Engineer: The target is D-glycerate 2-kinase from Methylobacteriaceae: MTGPRYVEEHTAQWRGVSLRIQWEPRFLNTNALAQPGHLQIESTAPRRAPLPITETGYLSWFTAPALVQESGGPVAFVLQWLDAEASGPAWAQAEGDRQQLTLFG

The starting minibinder is: SEEEELARALNILAKNFDESWPELEKEMRKNGISEEIINFLKIILKQFKKNQEKGDVKFSPAFLKELKSKLKNKPPVDLFEILKKQAEKVQ

Computed backbone of the complex, before any changes:
């Protein structure tokens, strides 16, 4: 019998965006072939707000669990990943464009 | 890259699971792919399809490399090529 499948539920904030982060370190309920880790990352407030890693505010990401562990866990992994992707000029430009279009009163 | 091709094939096969799986399963058995590998692929593709209903599904390079290594059978059978060909048929 393989070990139990479980899902860690986390919430976090990234630059004013609320996130739901779900982490399954053993995505498949089997020992057979490969055992991926699975992250689900979703913007919850603003709902489905774009992120540097997903334009639509939801990402299902399959990865080696060791990479997440080495980062200090799923929340640390995601926040570091968001910061790294946000440091590029493309994200800064896109964020500016969205803020301009929103017109804050 | 081969990892990007694998990722595309997995997404296509998952998106079109009902259309693609019967022939894919038959082709894998014809080529001597083990039931363990066939069942693994069935489970992961069905789950990828479920996640695709929520939005983007993507794979880390490290996971794709590990998966490619684990799906590689002994020559002359190349399961990766079987997956790619079936994805092309249902695309």
């Amino acid at each position: 019998m393989t070990g139990p499948r479980y899902v860690e539920e986390h919430t976090a904030q990234w630059r004013g965006v609320s996130l739901r982060i779900q982490w399954e370190p053993r995505f498949l309920n089997t020992n057979a072939l490969a055992q991926p880790g699975h992250l689900q990352i979703e913007s919850t407030a603003p709902r489905r707000a774009p992120l540097p890693i997903t334009e639509t505010g939801y990402l299902s990401w399959f990865t080696a669990p060791a990479l997440v562990q080495e980062s200090g866990g799923p929340v640390a992994f995601v926040l570091q990943w968001l910061d790294a992707e946000a440091s590029g000029p493309a994200w800064a430009q896109a964020e500016g464009d969205r803020q301009q279009l929103t017109l804050f009163g | 890259s081969e990892e990007e091709e694998l990722a595309r094939a997995l997404n296509i096969l998952a998106k079109n699971f009902d259309e693609s799986w019967p022939e894919l399963e038959k082709e894998m058995r014809k080529n001597g792919i083990s039931e363990e590998i066939i069942n693994f692929l069935k489970i992961i593709l069905k789950q990828f399809k479920k996640n695709q209903e929520k939005g983007d599904v993507k794979f880390s390079p490290a996971f794709l490399k590990e998966l490619k290594s684990k799906l590689k059978n002994k020559p002359p059978v190349d399961l990766f090529e079987i997956l790619k060909k079936q994805a092309e048929k249902v695309q």

Analyst: All structures, and all verdicts on whether binding rises, falls or holds, are computed rather than measured.

Engineer: Binder F40 rests against target L28, L33 and A34, and binder V57 against target S60 and F62. How do you rate F40->V with V57->H?

Analyst: Most likely very harmful, with no reliable placement predicted for the binder. Valine may leave a gap at the target's hydrophobic loop, while histidine puts a polar ring beside target F62. Either could be responsible.

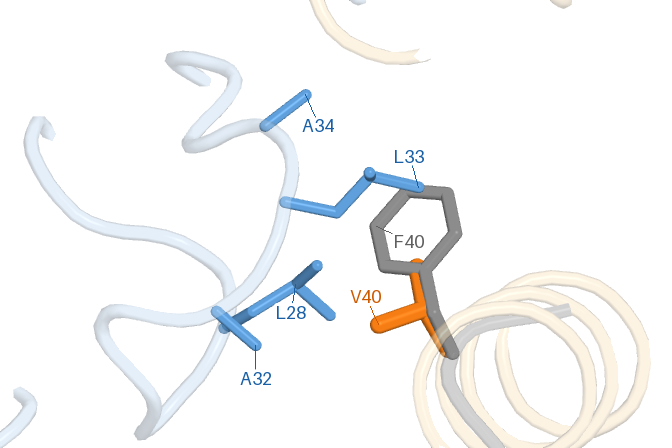
F40->V laid onto the earlier pose near target L28, L33 and A34, with the old side chain gray, the new one orange and target residues blue. These views use one predicted model apiece and draw its polar contacts as dashes; the text goes by what most predictions agree on, which may be fewer bonds.

Engineer: Binder S60 touches target W61 and T63 and hydrogen-bonds to T63 and the F62 backbone. Does S60->F give the target a stronger partner than the start?

Analyst: No, a far weaker one is predicted, and its position is uncertain. A phenyl ring probably lacks room where the two backbones run so close together.

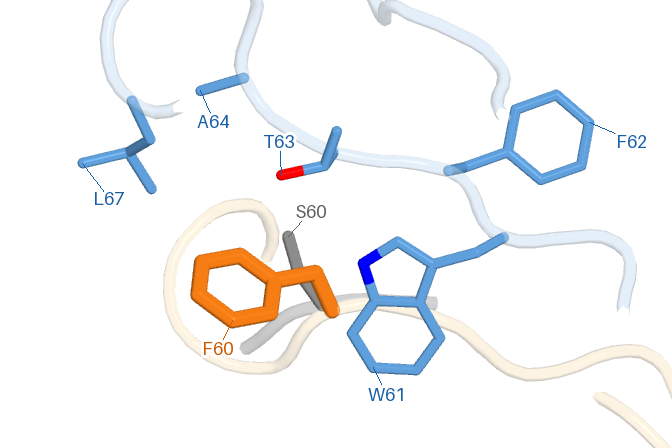
S60->F with target W61, F62, T63, A64 and L67.

Engineer: Binder K54 lies on target Y58 and hydrogen-bonds to Q40 and R48. Binder F63 meets target P36, F62 and T63. Could K54->R with F63->D boost binding?

Analyst: No, predicted binding drops sharply, leaving no dependable pose. Arginine keeps the positive charge, so trading a ring for a carboxylate on a largely nonpolar patch is the likelier cause, though the pair doesn't isolate it.

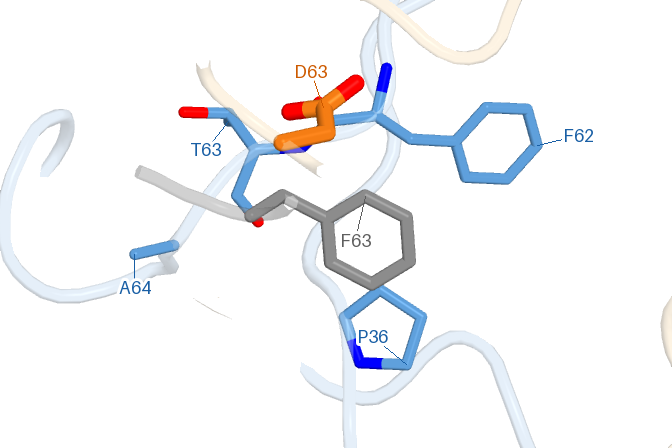
F63->D laid onto the earlier pose, with target P36, F62, T63 and A64.

Engineer: Binder F40 sits on the target's hydrophobic loop, and binder S60 beside target W61 through T63. Should F40->Y with S60->G bind worse than the start?

Analyst: No, it is expected to bind better, and becomes the best design so far. Tyrosine contacts target L28, A32 and A34 and hydrogen-bonds to the A34 backbone. Glycine keeps only the backbone pairing with target F62, while binder P61 gains contact with target W61. The hydroxyl may anchor the ring and glycine may ease a tight fit, but neither earns the credit alone.

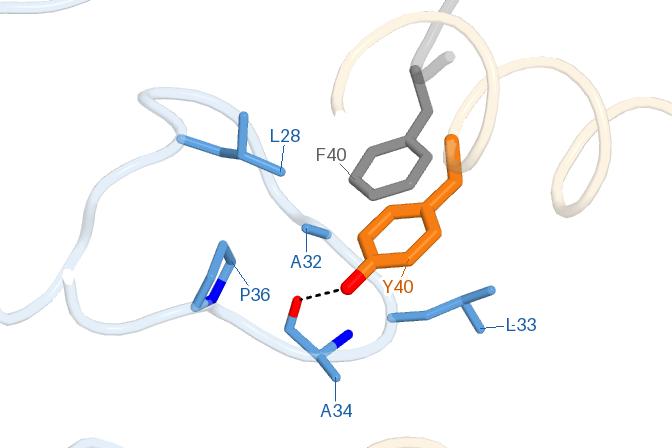
F40->Y with target L28, A32, L33, A34 and P36.

Engineer: Binder D56 hydrogen-bonds to target T54 and pairs backbones with S60, while binder A62 grazes target T63, A64 and L67. What's the outcome of D56->P with A62->L?

Analyst: A predicted reduction from the best design so far. Leucine settles against target A64 and L67, and proline keeps the backbone pairing but loses the T54 bond. Binder E66 also leaves target A64. A stiffened loop or crowding by leucine might outweigh the added contact.

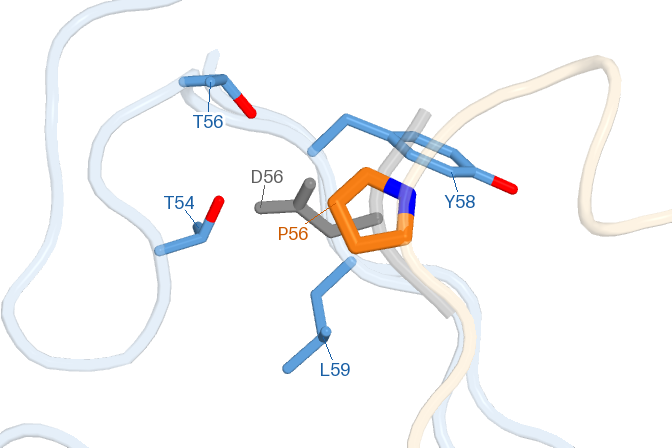
D56->P with target T54, T56, Y58 and L59.

Engineer: Binder K70, in the third helix, leans on target A34. Before I order K70->Y, does it hurt binding?

Analyst: Yes, modelled binding suffers. The new ring meets target L33, but binder Y40 loses its packing against target A32 and A34. The two tyrosines may be competing for the same loop.

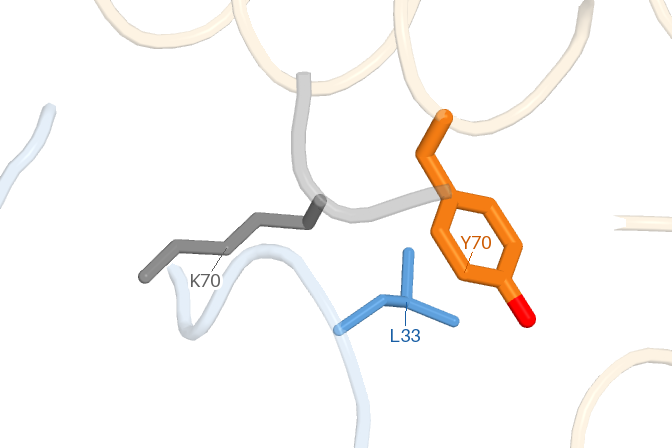
K70->Y with target L33, the old binder laid onto the new pose.

Engineer: Binder E36 touches target L33, and binder G55 only brushes target Y58. Rate E36->V with G55->Y.

Analyst: Strongly harmful, by the prediction. Valine makes no lasting contact. Tyrosine lies against target Y58 and S60, while binder K54 loses its hold on target Q40 and Y58. The ring plausibly displaces its neighbour, although losing the glutamate may contribute.

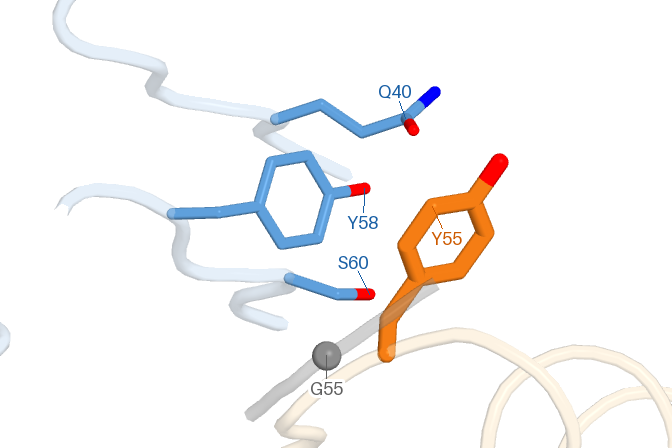
G55->Y with target Q40, Y58 and S60.

Engineer: Does D56->E, at the binder loop residue bonded to target T54 and S60, make a stronger partner?

Analyst: No, a roughly equivalent one is predicted, so aspartate stays. Glutamate exchanges the T54 bond for contact with target L59 and preserves the backbone pairing. That suggests the T54 bond is replaceable.

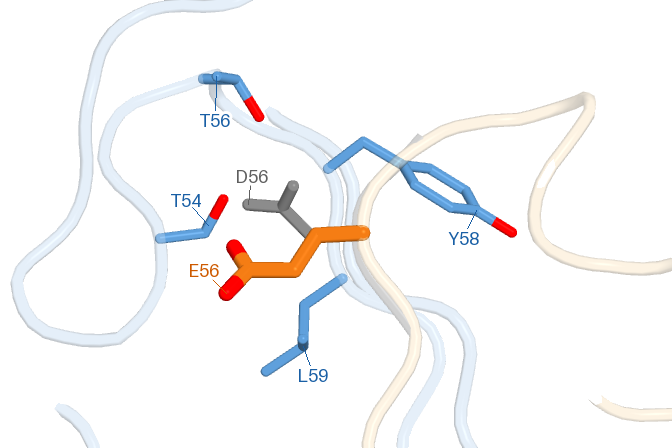
D56->E with target T54, T56, Y58 and L59.

Engineer: Binder I44, in the second helix, contacts target L28. Could I44->F strengthen binding?

Analyst: Yes, computed binding improves, and the replacement is carried forward. The ring spans target F27, L28, P36 and F62, and binder Q47 gains a hydrogen bond to the target's F27 backbone. Phenylalanine seems to fill a hydrophobic hollow that isoleucine only borders.

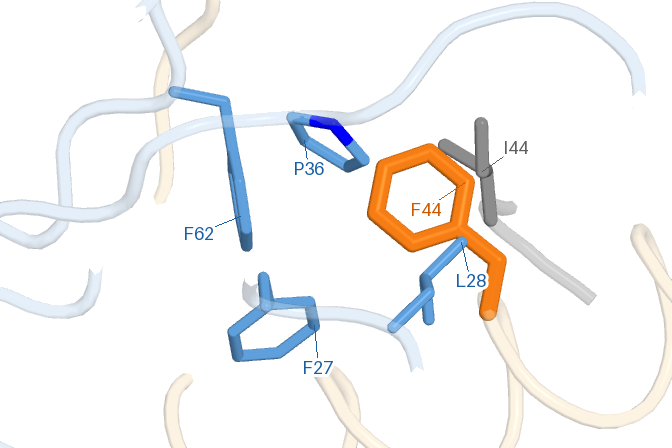
I44->F with target F27, L28, P36 and F62.

Engineer: Binder I37 touches target L33. Binder K58 lies across target L59 and W61 and pairs backbones with S60 and F62. Should I37->M with K58->N bind worse than the best design so far?

Analyst: Yes, far worse in the prediction. Methionine still reaches L33, and asparagine retains the backbone bonds, but the packing on L59 and W61 disappears. Lysine's long hydrocarbon stem probably covers them in a way a short amide cannot, though methionine may share the blame.

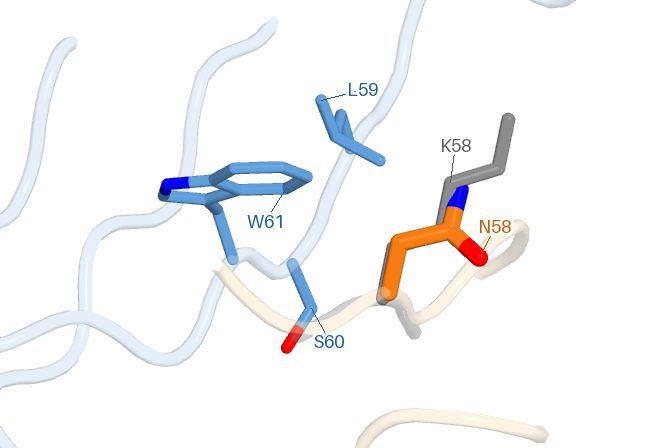
K58->N with target L59, S60 and W61.

Engineer: Binder N51 sits loosely near target F27, H38, Q40, Y58 and S60. What does N51->D do to binding?

Analyst: No meaningful shift is predicted, and asparagine stays. Aspartate hydrogen-bonds to target H38, Y58 and S60, but binder F44 slips off target F27 and L28. That loss, or the cost of stripping water from a charge, may cancel the new bonds.

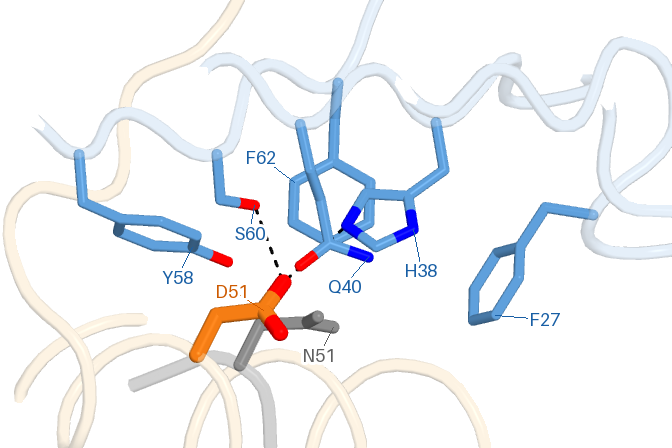
N51->D with target F27, H38, Q40, Y58, S60 and F62.

Engineer: Binder Y40 covers target L28 and A32 through A34, with its bond to the A34 backbone, and binder F59 meets target F62. Would ordering Y40->F with F59->R cost us binding?

Analyst: Yes, predicted binding suffers badly, and no trustworthy pose emerges. Phenylalanine lacks the bonding hydroxyl, but the starting design docks with it. I therefore mainly suspect the charged arginine beside target F62.

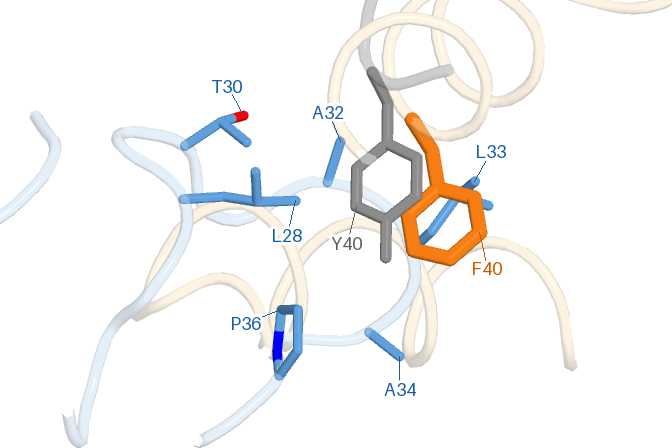
Y40->F laid onto the earlier pose, with target L28, A32, L33 and A34.

Engineer: Binder F48 contacts target F27 and F62, and binder K54 holds target Q40, R48 and Y58. How do you rate F48->I with K54->V?

Analyst: Beneficial, the prediction says, and both are kept. Isoleucine stays on F62 and valine on Y58, without lysine's hydrogen bonds. Binder N51 now bonds to target H38 and S60, and binder L67 reaches target A34. Smaller side chains may let the helix seat better, but their separate effects are unknown.

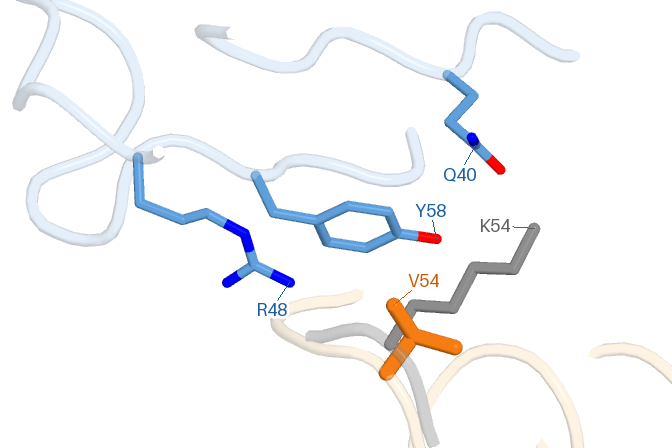
K54->V with target Q40, R48 and Y58.

Engineer: With binder N51 bonded to target H38 and S60, and binder K58 across target L59 and W61, does N51->I with K58->V offer a stronger partner?

Analyst: No, a much weaker one is expected. Isoleucine touches target F27 and F62 but cannot make asparagine's bonds. Valine preserves lysine's contacts, yet binder D56 and V57 both let go of target S60. Losing the polar anchor may loosen the adjoining strand, though valine could also play a part.

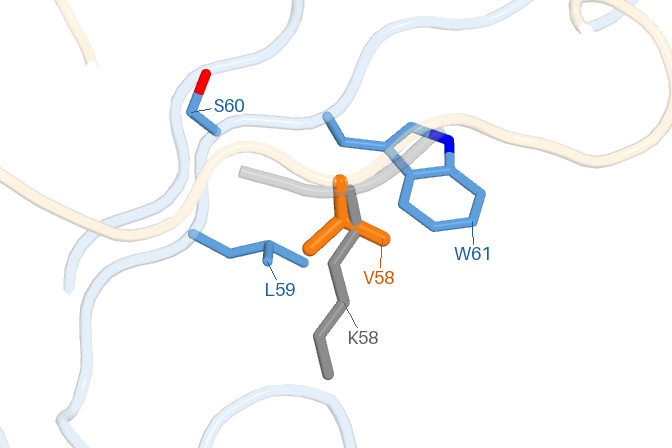
K58->V with target L59, S60 and W61.

Engineer: Binder F63 nestles among target A34, P36, F62 and T63. Could F63->E boost binding?

Analyst: No, it is predicted to reduce it. Glutamate finds no stable contact, and the binder sits differently. This patch apparently wants a hydrophobic group, which also fits the earlier design with aspartate here.

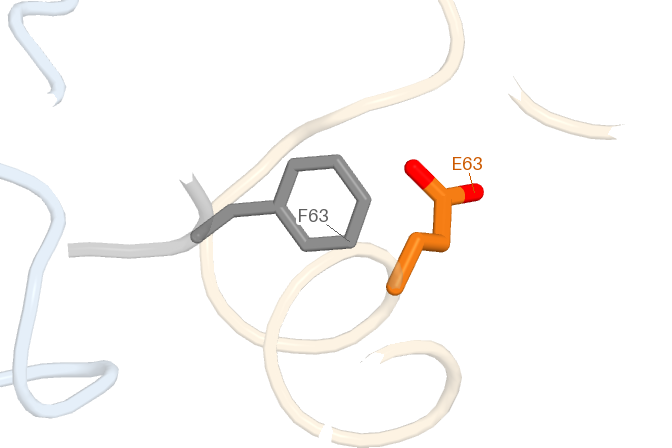
F63->E, the old binder laid onto the new pose, with no target residue close enough to draw.

Engineer: Binder F63 fills that same patch, while binder L71 scarcely reaches target L33. Should F63->L with L71->R bind worse than the best design so far?

Analyst: Yes, worse as modelled. Leucine keeps P36, F62 and T63 but misses A34, and arginine has no steady partner. Binder K70 loses target A34, and binder K74 loses target A32 and L33. Either replacement could be loosening the third helix from the target loop.

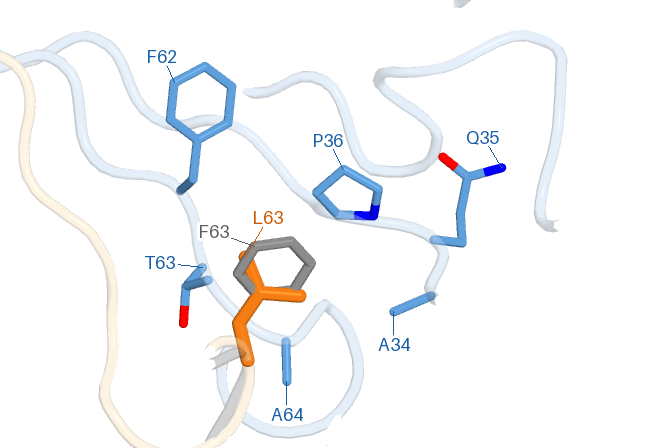
F63->L with target A34, P36, F62 and T63.

Engineer: Binder G55 skims target Y58, and binder L67 rests on target L33 and A34. What's the outcome of G55->P with L67->G?

Analyst: A large predicted reduction, with an altered pose. Proline just grazes target R48, and glycine holds nothing consistently. Glycine removes a nonpolar side chain and tends to destabilize helices, while proline restricts the loop, so both are plausible causes.

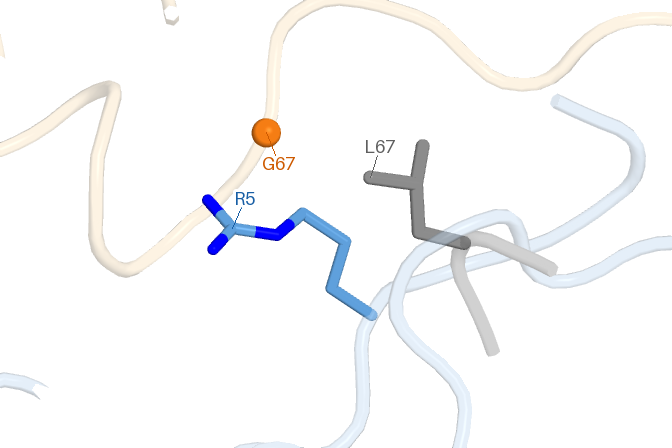
L67->G with target R5, the old binder laid onto the new pose.

Engineer: Binder F44 now contacts target L28, P36 and F62. Before F44->K goes on the order sheet, does it hurt?

Analyst: Yes, computed binding weakens. Lysine retains only P36, and binder N51 loses its bond to target S60. As with isoleucine, it probably fills the hollow less well than a ring, and it adds a charge there.

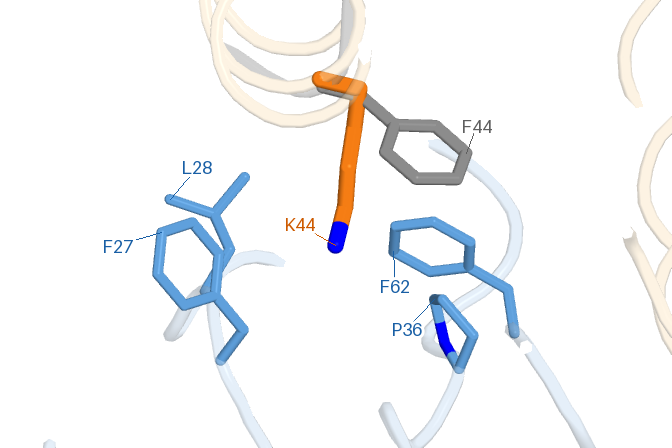
F44->K with target F27, L28, P36 and F62.

Engineer: Which design is best overall?

Analyst: The one carrying F40->Y, I44->F, F48->I, K54->V and S60->G. It has a confidently modelled interface and is predicted to bind far better than the start: SEEEELARALNILAKNFDESWPELEKEMRKNGISEEIINYLKIFLKQIKKNQEVGDVKFGPAFLKELKSKLKNKPPVDLFEILKKQAEKVQ

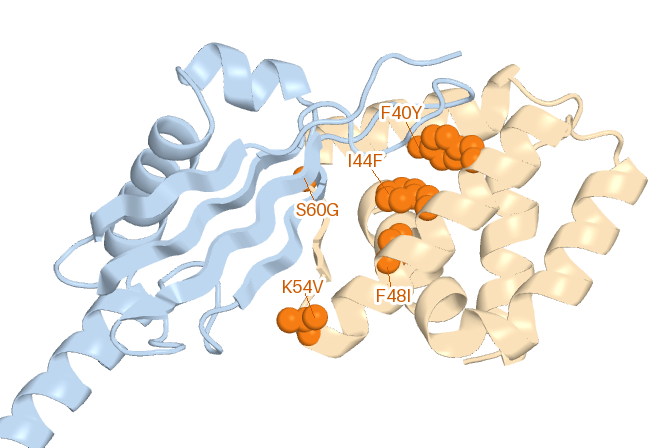
The whole final complex, target pale blue and binder pale orange, with side chains that differ from the start as orange spheres.

Engineer: What does this target want from a binder?

Analyst: The predictions favor a short strand pairing backbones with target S60 and F62, flanked by helices that cover the target loop from F27 to P36. On the binder, phenylalanine at 44 has the clearest support, and phenylalanine is also favored at 63. Tyrosine at 40 with glycine at 60, and compact hydrophobic residues at 48 and 54, are supported as pairs. Position 51 seems to need a hydrogen-bonding side chain, while 56 accepts either acidic residue. Keeping binder G55, V57, K58, F59 and L67 looks prudent, though that evidence comes from double replacements.

The predictions disfavor charges at binder positions 44 and 63, and probably 59, along with bulky rings at 60 and 70. They favor adding contact where the existing packing and strand pairing can survive it.